Redesigning a minibinder for an Rrf2 family regulator

The target is a bacterial Rrf2 family transcriptional regulator: MKLSRECEYGLEGLLFLAAQPPNAVLLLSEVAGARQLPQSFLAKIFQKLSQRGLLRSYRGATRGYALARRPEEISLREVFEAIEGPELFDRCVFWNKRCAEDHPCLLHGRWSHLKPQFVALMEQTHLGDLQRERQVLSGSQSAPPGPAEGQEG

The starting minibinder is: RHSSADKVLQLFLEMAELFAEAREQFQEEIEEFEEELEEEEGGEEEEEEERPGERSEEALQRLFEDMLENFENILRIFLIIAAALFQQARRRR

Backbone model:
Amino acid sequence: MKLSRECEYGLEGLLFLAAQPPNAVLLLSEVAGARQLPQSFLAKIFQKLSQRGLLRSYRGATRGYALARRPEEISLREVFEAIEGPELFDRCVFWNKRCAEDHPCLLHGRWSHLKPQFVALMEQTHLGDLQRERQVLSGSQSAPPGPAEGQEG
Amino acid sequence: RHSSADKVLQLFLEMAELFAEAREQFQEEIEEFEEELEEEEGGEEEEEEERPGERSEEALQRLFEDMLENFENILRIFLIIAAALFQQARRRR
């Protein structure tokens, strides 16, 4: 189980978007600047999140990113798996490739008791549970609620 | 009403303790591995240039450093979650 710095930055960016009014569309630079995140890192992270259906990208006059689903519908497990991959919670926390019983003496027994609690926390916690009171950037744009974003393609 | 934040904090502390113990145990295992390699190399002094122990030692050190970085990342993510839950609970009061 490996949670890179991309997970930290991705979570911070998503929490900022979740604090915006529904359907708000923000430029990558607006999110990065508001949370003091490395923009190049955030760009890669947001591409992964968009590919996994957690963000929607917009072009043209209302360009930027918006949450693709309501904050209460996006679990932390989904976020971290979108960034790190589907095997994230199947891998060993102590060694990236040594998630096996051949190392039980490396505190495996204690981890086996904590891991279910951690995974349950990630599954049960959603962005909506963590979102702060509305924090709207001056001049932010709302997504067109129109058919271009998911009704017809 | 703060029980969700308290549960997250409790889990954080338990994981931090486990990670600190793991760091100590893995450091000991790496030191034992290094001692085994030195015993082999000490018996075959002309073998220093082969560097089989250096390659294995460098690989183990990288894995150990990667593990420690991962522990820090996990704990930082916990703190982000805890801070958000605390702020939400205060605002809902």
């Amino acid at each position: 189980m490996k949670l890179s710095r991309e997970c930290e930055y991705g979570l911070e960016g998503l929490l900022f978007l979740a604090a915006q009014p529904p359907n708000a569309v923000l430029l990558l630079s607006e999110v990065a600047g508001a949370r003091q995140l490395p923009q190049s890192f955030l760009a890669k992270i947001f591409q992964k999140l968009s590919q996994r259906g957690l963000l929607r990208s917009y072009r043209g006059a209302t360009r930027g990113y918006a949450l693709a689903r309501r904050p209460e519908e996006i679990s932390l497990r989904e976020v971290f798996e979108a960034i790190e991959g589907p095997e994230l919670f199947d891998r060993c926390v102590f060694w990236n490739k040594r998630c096996a019983e051949d190392h039980p003496c490396l505190l495996h027994g204690r981890w086996s008791h904590l891991k279910p609690q951690f995974v349950a926390l990630m599954e049960q916690t959603h962005l909506g549970d963590l979102q702060r009171e509305r924090q709207v950037l001056s001049g932010s744009q709302s997504a067109p609620p129109g058919p271009a974003e998911g009704q017809e393609g | 009403r703060h029980s969700s934040a308290d549960k997250v904090l409790q889990l954080f502390l338990e994981m931090a303790e486990l990670f600190a113990e793991a760091r100590e145990q893995f450091q000991e295992e790496i030191e034992e591995f290094e001692e085994e390699l030195e015993e082999e190399e000490g018996g075959e002094e002309e073998e220093e240039e082969e560097r089989p122990g250096e390659r294995s030692e460098e690989a183990l050190q990288r894995l150990f450093e990667d593990m420690l970085e991962n522990f820090e990342n996990i704990l930082r993510i916990f703190l982000i979650i805890a801070a958000a839950l605390f702020q939400q609970a205060r605002r809902r009061r």

All structures and binding outcomes here are model predictions, not measurements.

The first variant, V8->T in the binder's first helix, is predicted to be helpful. Valine rests against the target's L121, while threonine, similar in shape but more polar, only grazes it. Binder M15 and F19 gain contacts with the target's L114 and W111 respectively, so the benefit may come from the helix settling differently. This becomes the baseline.

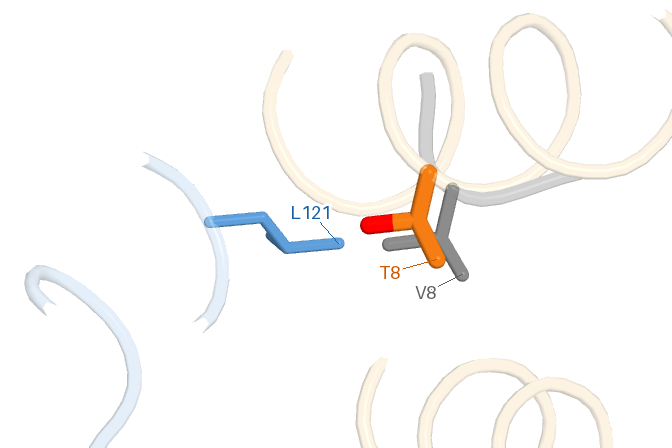
V8->T beside target L121, with the old side chain gray, the new one orange and target residues blue. Dashes in these pictures mark polar contacts in a single prediction; only those that persist from model to model count as bonds in the text.

Next door, K7->W ranks about level with the baseline. The lysine has no lasting contact, whereas tryptophan reaches the target's Q117 and L121. Extra contact does not necessarily improve a design, and K7 stays.

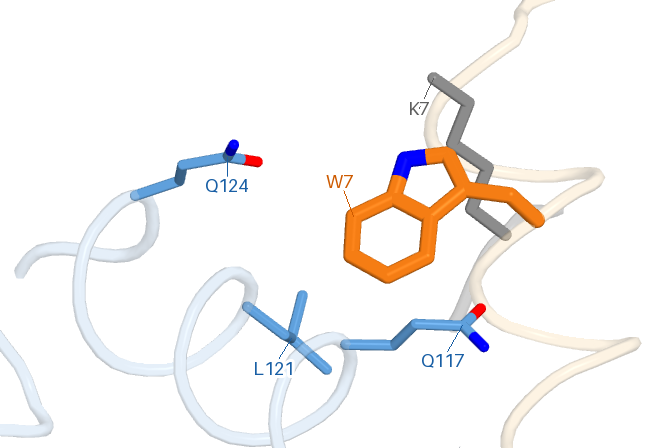
K7->W with target Q117, L121 and Q124.

In the second helix, N70->L is predicted to be very harmful. Asparagine hydrogen bonds to the backbone of the target's M1 and L3 and lies against K2. Leucine cannot make those bonds and touches target V93 instead. The likely lesson is that an exposed stretch of backbone needs a polar partner, for which hydrophobic contact is a poor substitute.

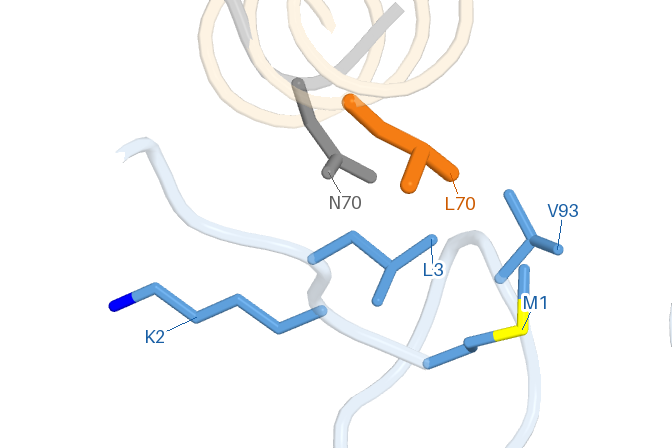
N70->L with target M1, K2, L3 and V93.

F64->Y, earlier in that helix, is predicted to be harmless. Phenylalanine skims the target's W95, and tyrosine skims N96. With so little contact, the added hydroxyl seems to matter little, and it is not kept.

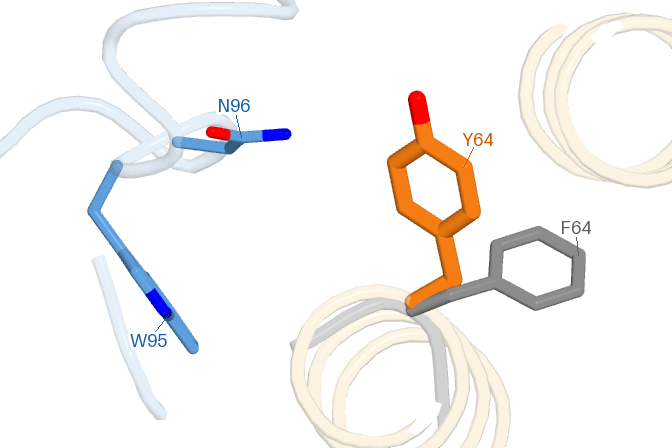
F64->Y near target W95 and N96.

The second-helix pair L63->N/N73->E ranks lower. Position 63 still touches the target's W95, though with a polar side chain. At 73, glutamate forms a salt bridge with target R5, but gives up asparagine's hydrogen bond to the L3 backbone and sits near the negative E8. Either change could be responsible.

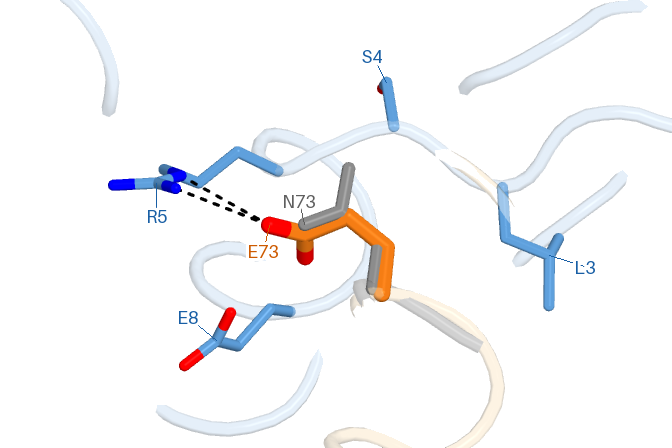
N73->E with target L3, S4, R5 and E8.

Near the binder's C-terminus, R91->K leaves the ranking essentially unchanged. Arginine's hydrogen bond to the backbone of target Q131 gives way to a salt bridge between lysine and E133. This looks like an even trade between positive side chains, and the baseline stands.

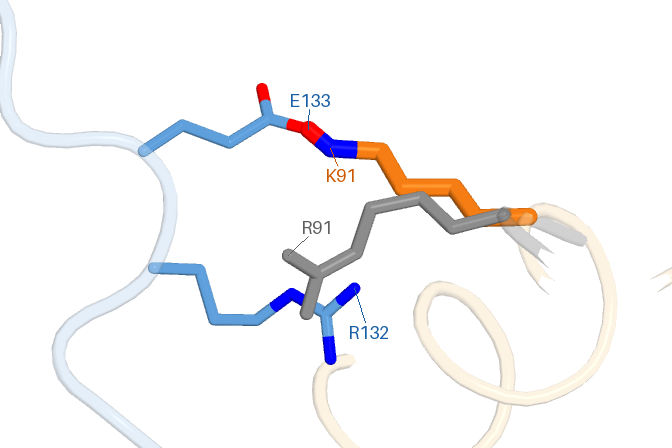
R91->K near target R132 and E133, with the old binder overlaid on the new pose.

L60->I/F78->L, both in the second helix, is superior by the score. Isoleucine drops leucine's contact with the target's W95. At 78, the smaller leucine keeps target F118 but no longer reaches L121. Binder I74 now meets F118 too, and A22 meets L107, so trimming the ring may let the helices seat better. The two changes cannot be credited separately, and both join T8 in the baseline.

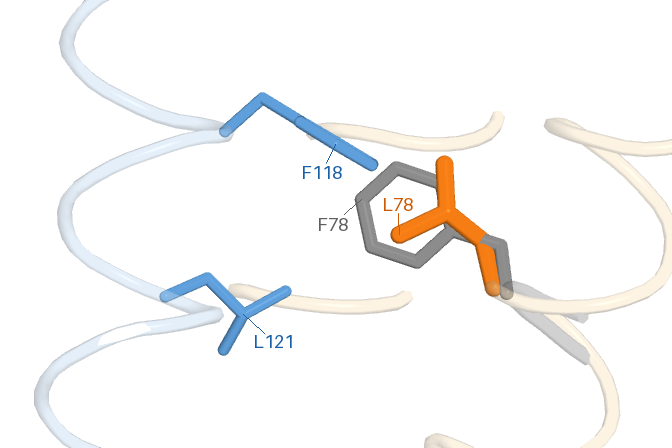
F78->L with target F118 and L121.

Back in the first helix, L18->D is predicted to be harmful. Leucine nestles among the target's F94, L107, W111, L114 and R110, while aspartate retains only L114. The binder moves on the target, and its L11 and E14 lose contacts. A short, charged side chain probably cannot satisfy this largely hydrophobic pocket.

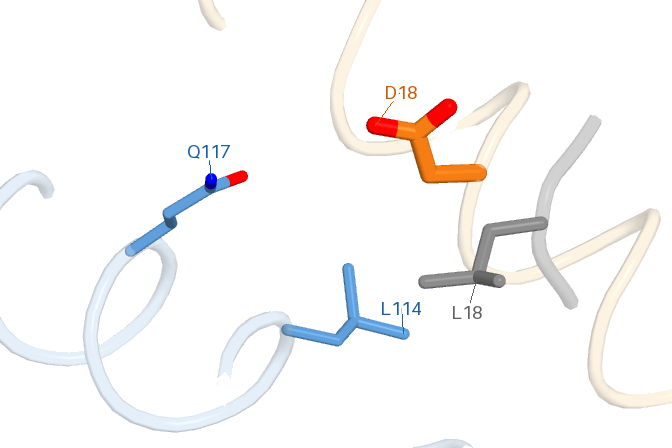
L18->D with target L114 and Q117, the old binder overlaid on the new pose.

Q25->P, further along that helix, also ranks lower. Glutamine leans on the target's L107, a contact that proline lacks, and neighboring binder F26 loses L107 as well. Proline has no backbone NH for helical hydrogen bonding, so local distortion may add to the cost.

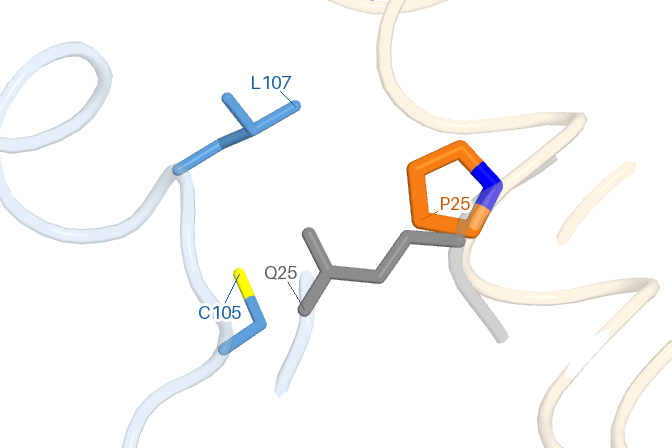
Q25->P near target C105 and L107.

L18->F is inferior by the score. Phenylalanine keeps the target's R110, W111 and L114 but loses F94 and L107. As with aspartate, binder L11 and E14 lose contacts while F12 picks up target L121, M122 and T125. Both results suggest that the pocket selects for leucine's shape as well as its hydrophobicity.

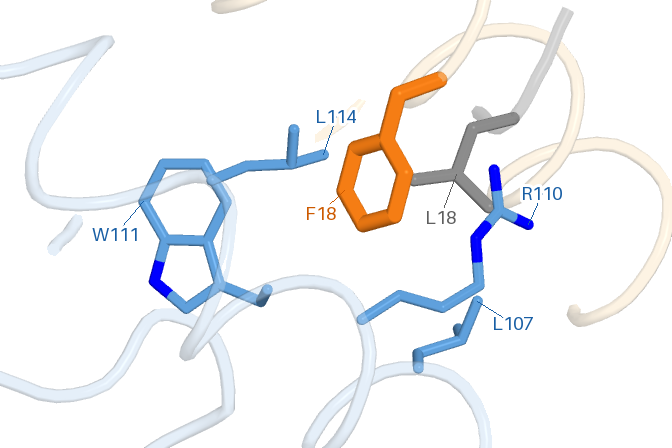
L18->F with target L107, R110, W111 and L114, the old binder overlaid on the new pose.

The first-helix combination M15->F/Q25->A ranks below the baseline. Phenylalanine touches the same target residues as methionine, W111, L114 and F118, but binder L18 loses F94 and W111. Alanine, meanwhile, falls short of target L107. The rigid ring may displace its neighbors, the missing glutamine may matter, or both.

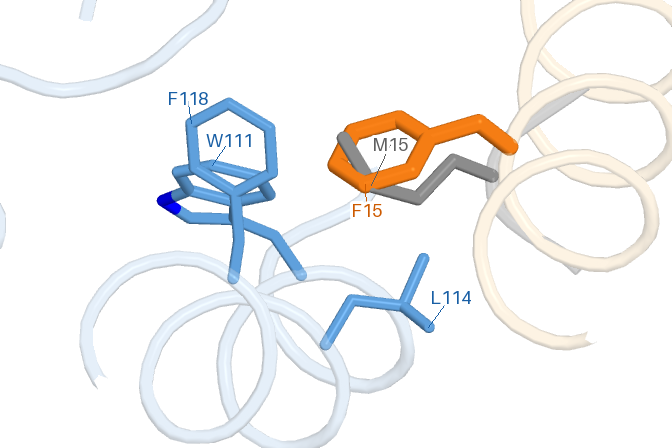
M15->F with target W111, L114 and F118.

In the second helix, M67->V is predicted to be harmful. Both side chains touch the target's F94, but with valine, binder L18 and A22 lose that ring and F19 loses V93. Long, flexible methionine may support the fit of both helices around this target loop better than a short, branched residue does.

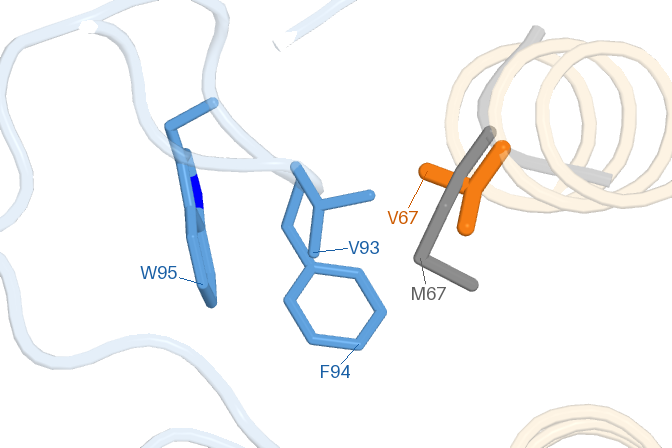
M67->V with target V93, F94 and W95.

E29->Y/N73->E, one change in each helix, ranks lower. Position 29 makes no persistent target contact with either side chain. Glutamate 73 lies along the target's L3, S4 and R5, again without the backbone hydrogen bond and close to E8. Two lower-ranked variants share N73->E, which makes it a suspect, although it is never tested alone.

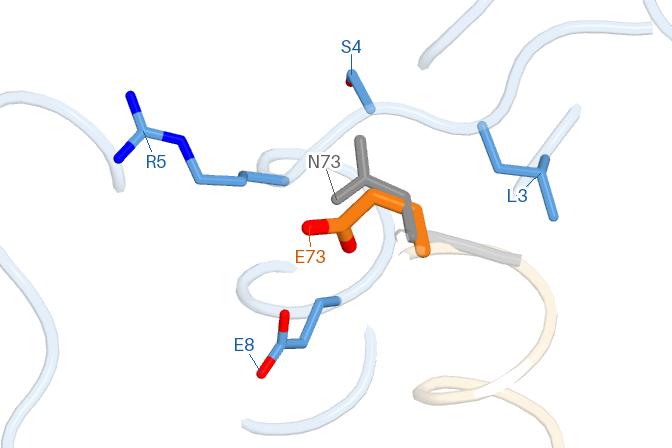
N73->E with target L3, S4, R5 and E8.

F64->L/L78->A, in the second helix, is inferior by the score. In this baseline F64 rests on the target's W95 and L78 on F118, and neither replacement holds its contact. Binder I74 also loses F118. Alanine may be too small where leucine suffices, though the loss at 64 could equally contribute.

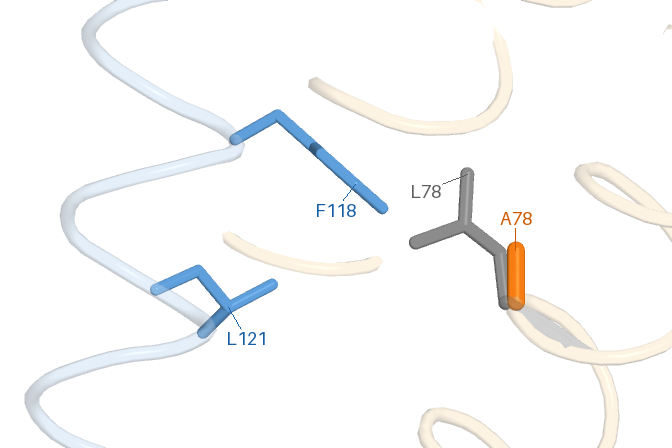
L78->A near target F118 and L121.

M15->Q, in the first helix, is predicted to be harmful. Methionine lies against the target's W111, L114 and F118. Glutamine leaves that patch, hydrogen bonding to Q117 and touching L121 as the binder repositions. The new bond apparently does not make up for the lost hydrophobic fit.

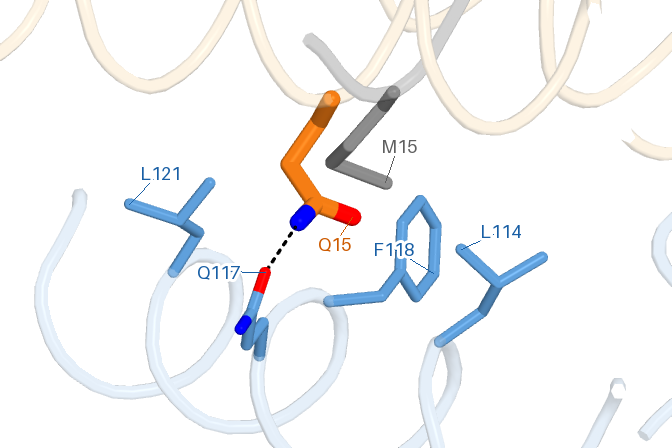
M15->Q with target L114, Q117, F118 and L121, the old binder overlaid on the new pose.

E21->M/R76->Y, with a change in each helix, ranks about the same as the baseline. Methionine trades a salt bridge to the target's R110 for contact with L106, and binder E17 takes over the bridge. Tyrosine still touches target E8, shedding both arginine's salt bridge to it and the like-charge approach to R5. These gains and losses may cancel, and neither change is kept.

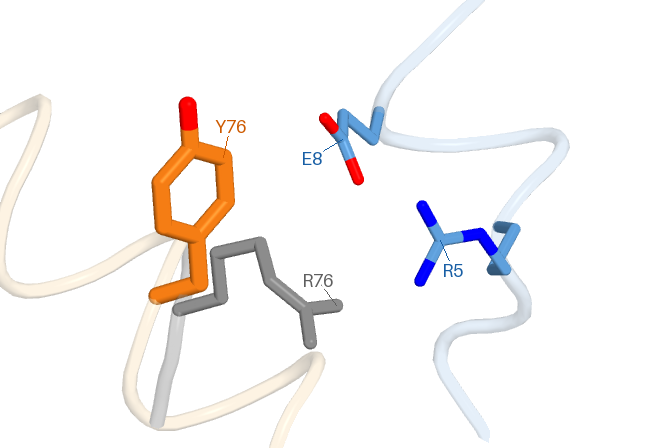
R76->Y with target R5 and E8.

The best design carries V8->T/L60->I/F78->L, ranks far higher than the start and has a confidently predicted interface: RHSSADKTLQLFLEMAELFAEAREQFQEEIEEFEEELEEEEGGEEEEEEERPGERSEEAIQRLFEDMLENFENILRILLIIAAALFQQARRRR

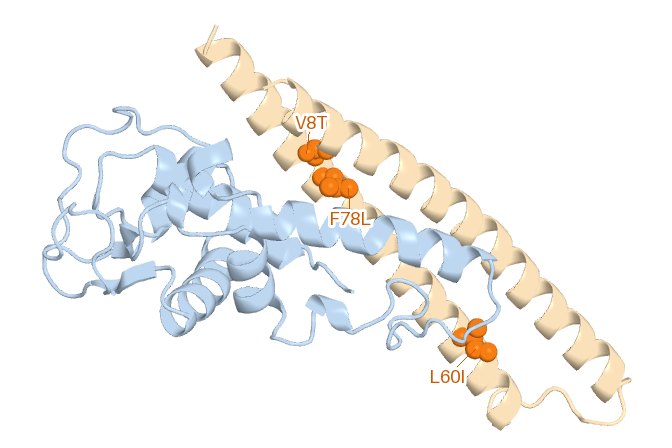
The final complex, with the target pale blue, the binder pale orange and the changed side chains as orange spheres.

The predictions favor a binder whose two helices combine well-fitted hydrophobic side chains with backbone recognition. The clearest preference is for asparagine at binder position 70, bonding to the backbone of the target's M1 and L3. N73 appears to extend that grip, on weaker evidence. The target's patch of F94, L107, W111, L114 and F118 favors leucine at 18 and methionine at 15 and 67, with Q25 beside L107.

Threonine is preferred to valine at 8, and leucine at 78 does well when paired with isoleucine at 60. Binder I74, I77, I80 and I81 supply further hydrophobic contact in the model, but are untested. Positions 7 and 91 tolerate the changes tried, as do 21 and 76 together.

The predictions argue against leucine in place of the backbone-bonding N70, charge or an aromatic ring at 18, a polar side chain at 15, valine at 67 and proline at 25. On this target, a new salt bridge or a larger side chain counts for little in the predictions if the existing fit is lost.